Engineer: The site on this DUF3293 domain-containing protein from Pseudoalteromonas mixes oily side chains with charged ones, many of them arginines. How does a binder cover the greasy parts without leaving those charges short of partners?

The target sequence is MQSKANLSRKIDPNLWQLYLEVYFQPLQPLRFATHGMILSLWNPCGKVLCEKENRRLSRFWQGALQRANVPYQLLWGGDKQMQYRELSAYIKCDLTSGYQWAARLNQLGFYYVDNNQLHLYNSGDTAQSDVVADNIVSRLCFVELPKNNLAIQTKNRV

The starting minibinder, 64 residues long, is MKKLTFREYLAQIDDKYFGDQYMQDLYTYILVNSELEDDDILTVEELDAYLKKMQKKFDKENGN

Co-folded model of the target and the binder:
């Protein structure tokens, strides 16, 4: 067996399928002037964290985007009813930069919008990708957000 | 003696090591597990010592 460094990281097929079923809810109307990625700011490595931890991470990564002068917009990424939702960023960058941002934030996967088509990419394996939707508009929703969020771990932290 | 908020300190190091996956993993660990709050103000010497402390914990927990 070759060293582990020669193996691409796989995403669990059940998790990949959940990623393919994503919906997005923009905080403000999205502007689709060119191409861009959608990248979760929460729950790195797919590990569900508490609200305080996720707010801290998302604030830190927004700072990184701002210091890099990268245009971005916030949106929720989750199920159609936003019962599970992660704060995410629509980032105006090319696909190569997308892989770099996803690795920097320790996200297993990310989405990319090109000519309105929505793609899903494995951040650790350039050979794994799928088309999610022919037009991202079909994956936008505008629901009243549930009070509870399944993407937040409820734990006592002091 | 120069003082920084914890957030400012981490941002400087994150910018310095952009593209280094080990350092990115370490920063995520620190942000999740830190006892310091973002707006806590410490000297650079104190922050450097805290980073080394957290790095040792990270390495032990992650087999590095």

Analyst: We can compare variants, each built on the best design so far, the current lead. All structures and effects here come from computation, and none from experiment.

Engineer: The first design combines R7V in the binder's first helix with F18P in the following loop. The start has no reliable pose, so the old contacts are unknown. Could the pair cost the binder some grip?

Analyst: No, the predicted grip tightens, and this becomes the current lead. V7 rests against target F60, while P18 just grazes target R104. Valine plausibly suits an aromatic ring on an arginine-rich surface better than another arginine does, but the swaps arrive together, so neither can take the credit.

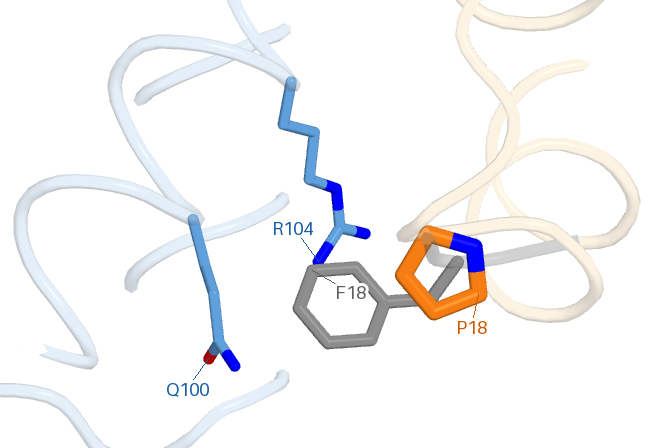
F18P is shown with the old side chain in gray, the new one in orange, and target Q100 and R104 in blue. In every panel, a dashed line is a polar contact in that particular model; some don't hold up in repeat predictions, and the text doesn't count them.

Engineer: Binder D14, in the first helix, touches target F60 and W61 and forms salt bridges with R67 and R104. Would D14S hurt the grip?

Analyst: No, it is predicted to improve it greatly, and the swap is carried forward. S14 still touches F60 and hydrogen-bonds to R104 through both backbone and side chain. Binder Q21 and Q24 trade their bonds to target N106 for bonds to the A103 backbone and R104, respectively. A small hydroxyl side chain may allow a hydrogen-bond network worth more than the lost salt bridges.

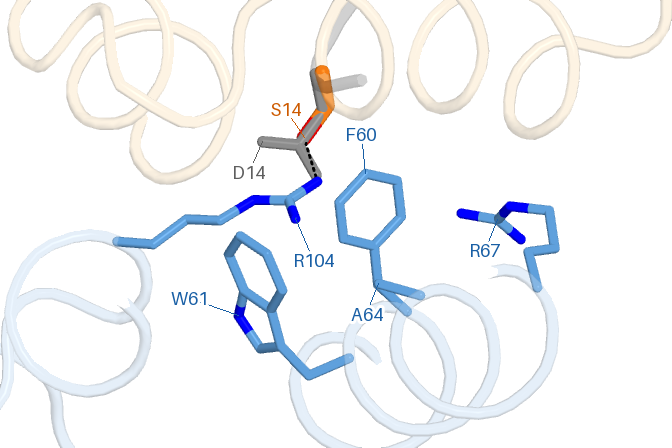
D14S is shown with target F60, W61, A64, R67 and R104.

Engineer: The binder's loop residue L36 hydrogen-bonds through its backbone to target R56. Can you help me understand how L36E affects recognition?

Analyst: Predicted recognition suffers, so leucine stays. The backbone bond survives and binder Q21 regains its bond to target N106, but the glutamate finds no salt bridge. These contacts don't explain the decline.

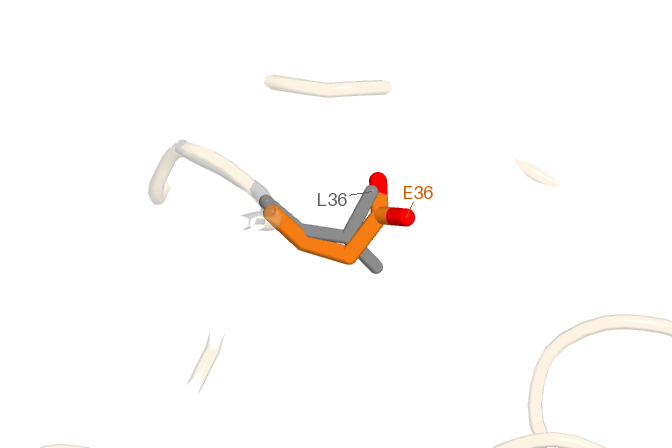
L36E is shown, with no target residue near enough to draw.

Engineer: In the binder's second helix, Q24 lies against target R104 and hydrogen-bonds to it. Would you expect Q24M to help engagement?

Analyst: No, it is expected to hinder engagement. Methionine keeps the contact but loses the hydrogen bond. Binder F6 also leaves target R56, while Q21 picks up target N106. Losing the amide may be the cost, at least in this version of the binder.

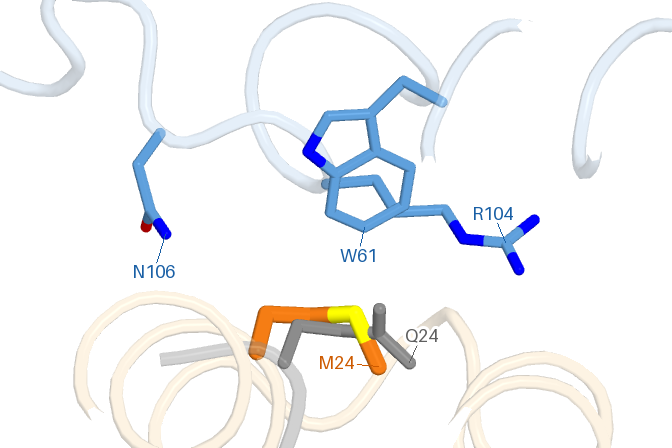
Q24M is shown with target W61, R104 and N106.

Engineer: Binder D38, in a loop, forms salt bridges with target R56 and R59. Tell me how D38H alters the interaction.

Analyst: The modelled interaction is greatly diminished. Histidine touches R59, but the bridges vanish. Binder F6 and L31 stop nestling against R56 and Q24 loses its bond to target R104, although binder S34 gains a backbone bond to R56. A mostly neutral ring probably cannot replace a carboxylate that holds these arginines in place.

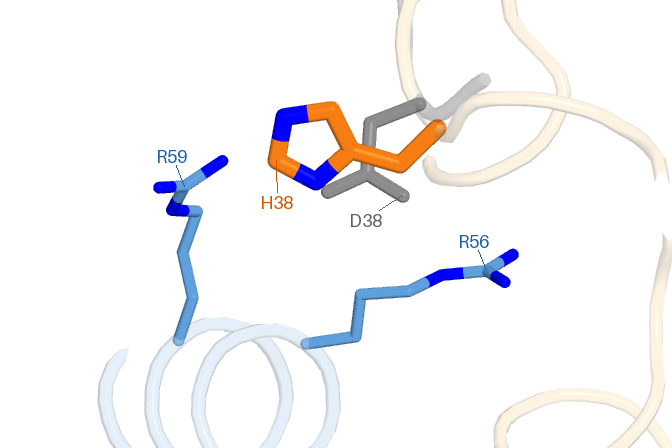
D38H is shown with target R56 and R59.

Engineer: The next design pairs P18D with L36V. In the binder's loops, P18 now leans on target R104, and L36 has its backbone bond to target R56. Could these swaps cost some grip?

Analyst: Yes, the predicted grip loosens sharply. Yet D18 adds a salt bridge to R104, V36 keeps the backbone bond, and binder S34 gains one to R56. The contacts don't account for the loss, and this design alone cannot assign it to either swap.

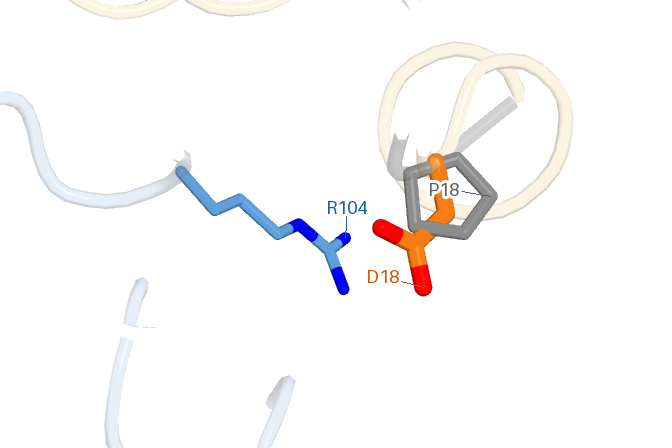
P18D is shown with target R104.

Engineer: Now take D15E with Q24M. Binder D15, in the first helix, forms salt bridges with target R67 and R104, while Q24 touches and hydrogen-bonds to R104. Would this variant hurt the grip?

Analyst: Yes, predicted binding is much weaker. E15 keeps the R104 bridge but loses R67, and M24 moves onto target A103 and N106. The pose shifts: binder S14 and Y27 meet target W61, while S14 gives up F60 and its backbone bond to R104. The longer acid may fit poorly between the arginines, though its effect is not isolated.

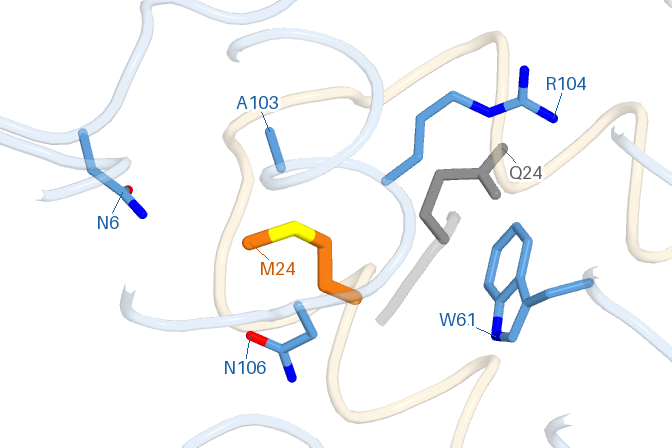
Q24M is shown with target residues including W61, A103, R104 and N106.

Engineer: Back at binder L36, with its backbone bond to target R56, I wonder what L36A does to recognition.

Analyst: Recognition suffers in the prediction, although that bond remains and no other contact changes. Since glutamate also falls short here, leucine's bulk may support the shape of the binder's own loop.

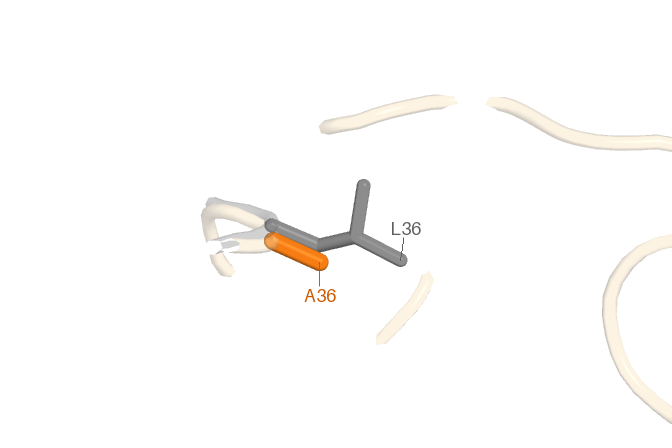
L36A is shown, with no target residue within drawing range.

Engineer: Binder L31, in the second helix, sits against target R56, L57 and F60, and its backbone bonds to R56. Would you expect L31Y to help engagement?

Analyst: No, it is predicted to hinder engagement severely. Tyrosine still touches R56 and F60 but loses L57 and the backbone bond, and binder F6 parts from R56. The ring is probably too large for a space that leucine fills neatly.

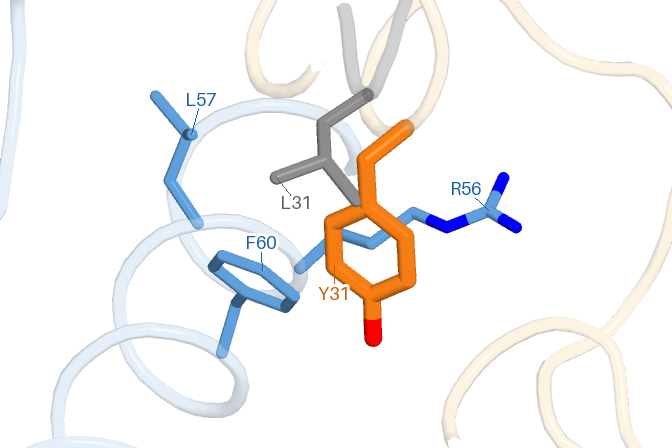
L31Y is shown with target R56, L57 and F60.

Engineer: The binder's loop residue P18 rests on target R104. State how P18Y alters the interaction.

Analyst: The computed interaction is much diminished. Tyrosine stays against R104 and reaches target Q100, hydrogen-bonding to it. However, R104 loses its bonds from binder Q24 and the S14 backbone. The bulky ring seems to gain its new partner by disturbing a more valuable network.

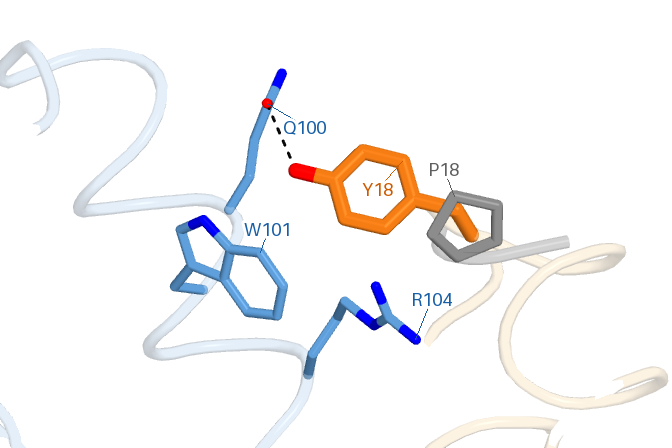
P18Y is shown with target Q100, W101 and R104.

Engineer: Y27, in the binder's second helix, makes no lasting contact with the target. Could Y27I cost some grip?

Analyst: No, the modelled grip tightens, and this design becomes the current lead. I27 settles against target F60, likely adding hydrophobic cover where tyrosine offered little. Binder F6 loses target R56 here too, so that contact appears dispensable.

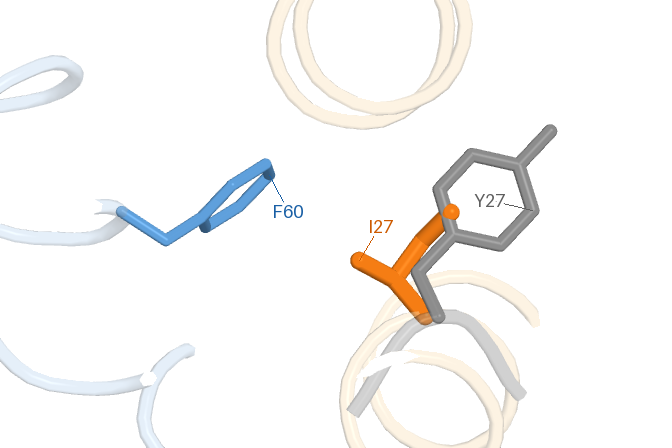
Y27I is shown with target F60.

Engineer: With I27 in place, would P18D alone hurt the grip? The binder's proline still lies against target R104.

Analyst: No, binding is expected to hold steady, and proline stays. Aspartate keeps the contact and adds a salt bridge to R104, perhaps offset by the cost of shedding water or loosening the loop. This casts suspicion on L36V in the earlier pair, although the current lead has changed since then.

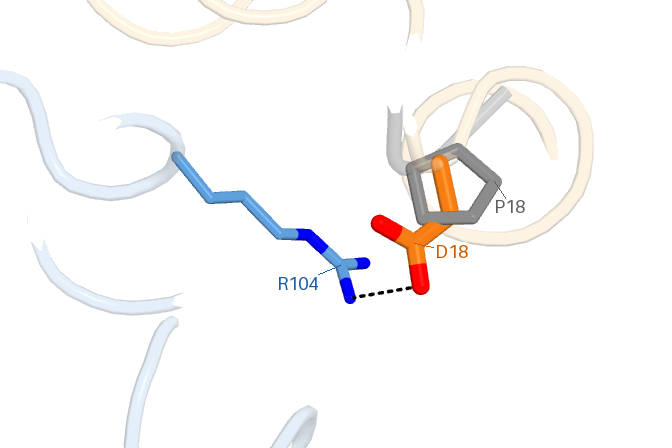
P18D is shown beside target R104.

Engineer: Binder Q24 still touches and hydrogen-bonds to target R104. Can you help me understand the effect of Q24M on recognition in the current lead?

Analyst: Predicted recognition looks essentially the same, and glutamine stays. Methionine again keeps the contact without the hydrogen bond. That bond's value seems to depend on context, and I27 may steady the helix enough to make it less important.

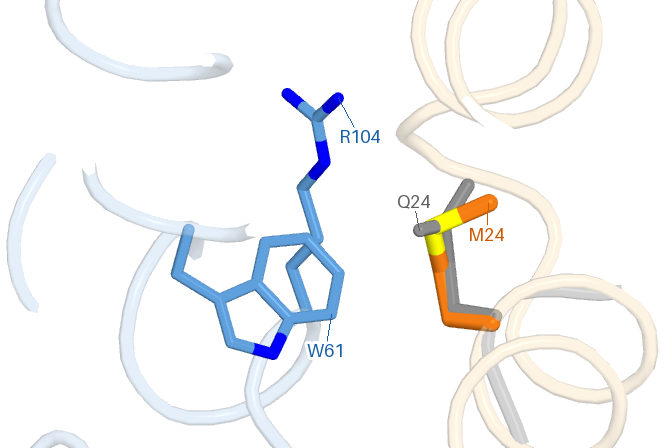
Q24M is shown with target W61 and R104.

Engineer: The binder's loop residue S34 only brushes target R56. Would you expect S34H to help engagement?

Analyst: No, the prediction is that it hinders engagement. Histidine presses against R56, and binder L36 loses its backbone bond to that arginine. The ring probably displaces a better interaction than it supplies.

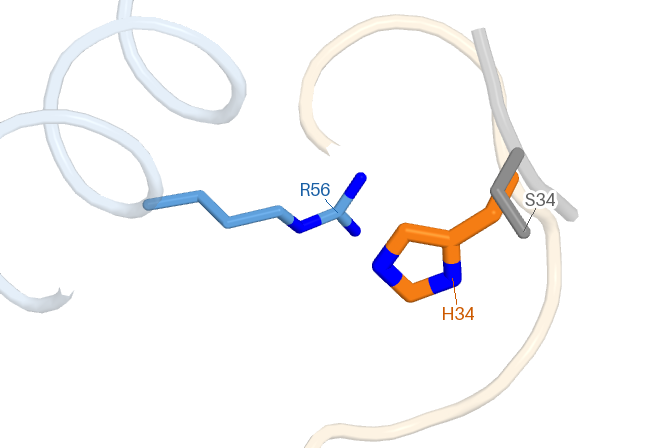
S34H is shown with target R56.

Engineer: V32, in the binder's second helix, contacts target L49, E53 and L57. How does V32I alter the interaction?

Analyst: It leaves the modelled interaction about the same, so valine stays. Isoleucine keeps L49 and L57 but loses E53. This patch apparently tolerates an extra carbon without rewarding it.

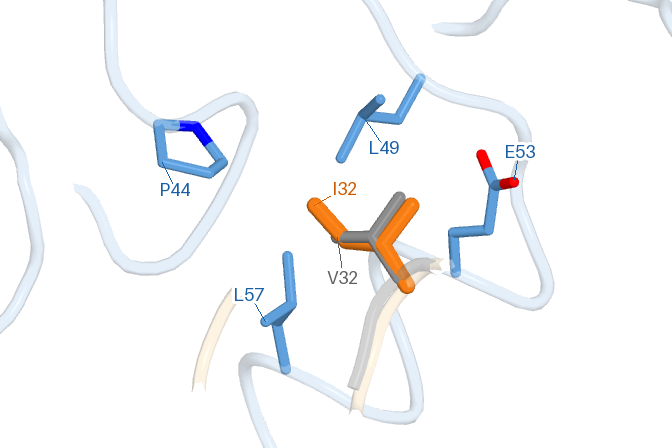
V32I is shown with target P44, L49, E53 and L57.

Engineer: Binder I30, on the same helix, makes only glancing contact with target R56. Could I30T cost some grip?

Analyst: No, the predicted grip stays much as before, and the swap is not kept. Threonine has no persistent target contact, which suggests this position contributes little to the interface.

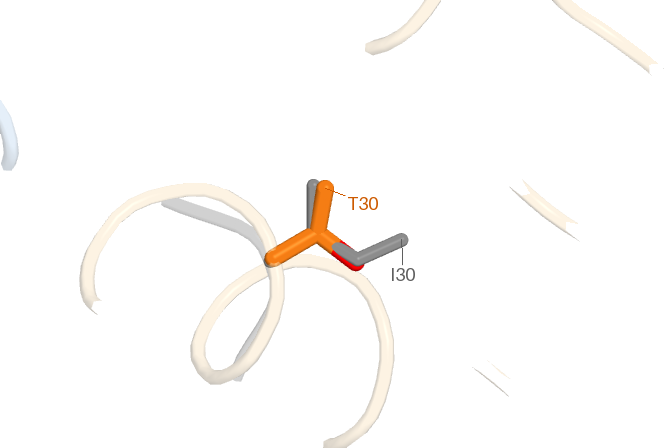
I30T is shown, with no target residue close enough to appear.

Engineer: A11, in the binder's first helix, scarcely reaches target F60 and R67. Would A11W hurt the grip?

Analyst: No, computed binding holds steady, so alanine stays. Tryptophan lies against target F60, G63 and R67 and hydrogen-bonds to the F60 backbone. The contacts don't explain why this brings no gain.

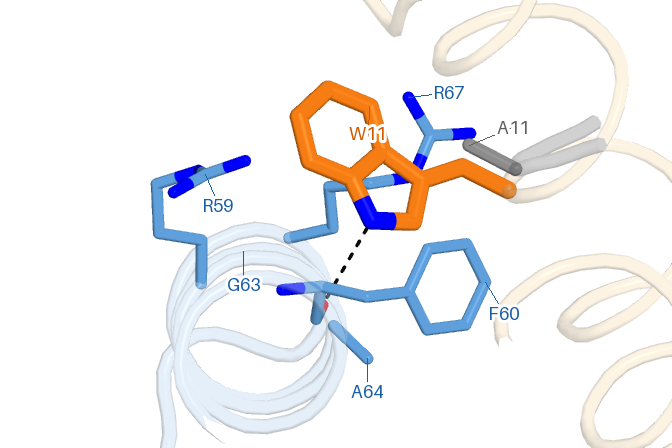
A11W is shown with target R59, F60, G63, A64 and R67.

Engineer: Which design comes out best overall?

Analyst: The one carrying R7V, D14S, F18P and Y27I. It ranks far above the start, and its interface is predicted with confidence.

Its sequence is MKKLTFVEYLAQISDKYPGDQYMQDLITYILVNSELEDDDILTVEELDAYLKKMQKKFDKENGN

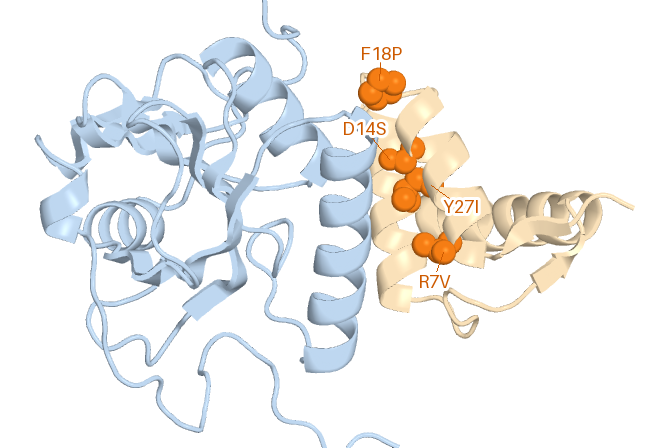
The whole final complex is shown with the target in pale blue, the binder in pale orange, and side chains that differ from the start as orange spheres.

Engineer: What does this target want from a binder?

Analyst: The predictions favor aliphatic side chains over the target's hydrophobic patch. Binder V7, L10, I27 and L31 gather around target F60, with L31 also reaching L57, and either valine or isoleucine at binder position 32 covers target L49 and L57.

Around that patch, they favor well-placed polar partners. Binder D38 pairs with target R56 and R59, E37 with target K52, and D15 with target R67 and R104. A small serine at binder position 14 hydrogen-bonds to R104, and the backbones of binder L31 and L36 hold R56. Leucine is preferred at 36, though its visible bond uses only the backbone.

The predictions argue against removing the acid at binder position 38, or placing bulky rings at 18, 31 or 34, where they cost hydrogen bonds to the target's arginines. Extra contacts or salt bridges do not guarantee a gain, and the favored designs cover F60 while keeping the bonds around R56 and R104 intact.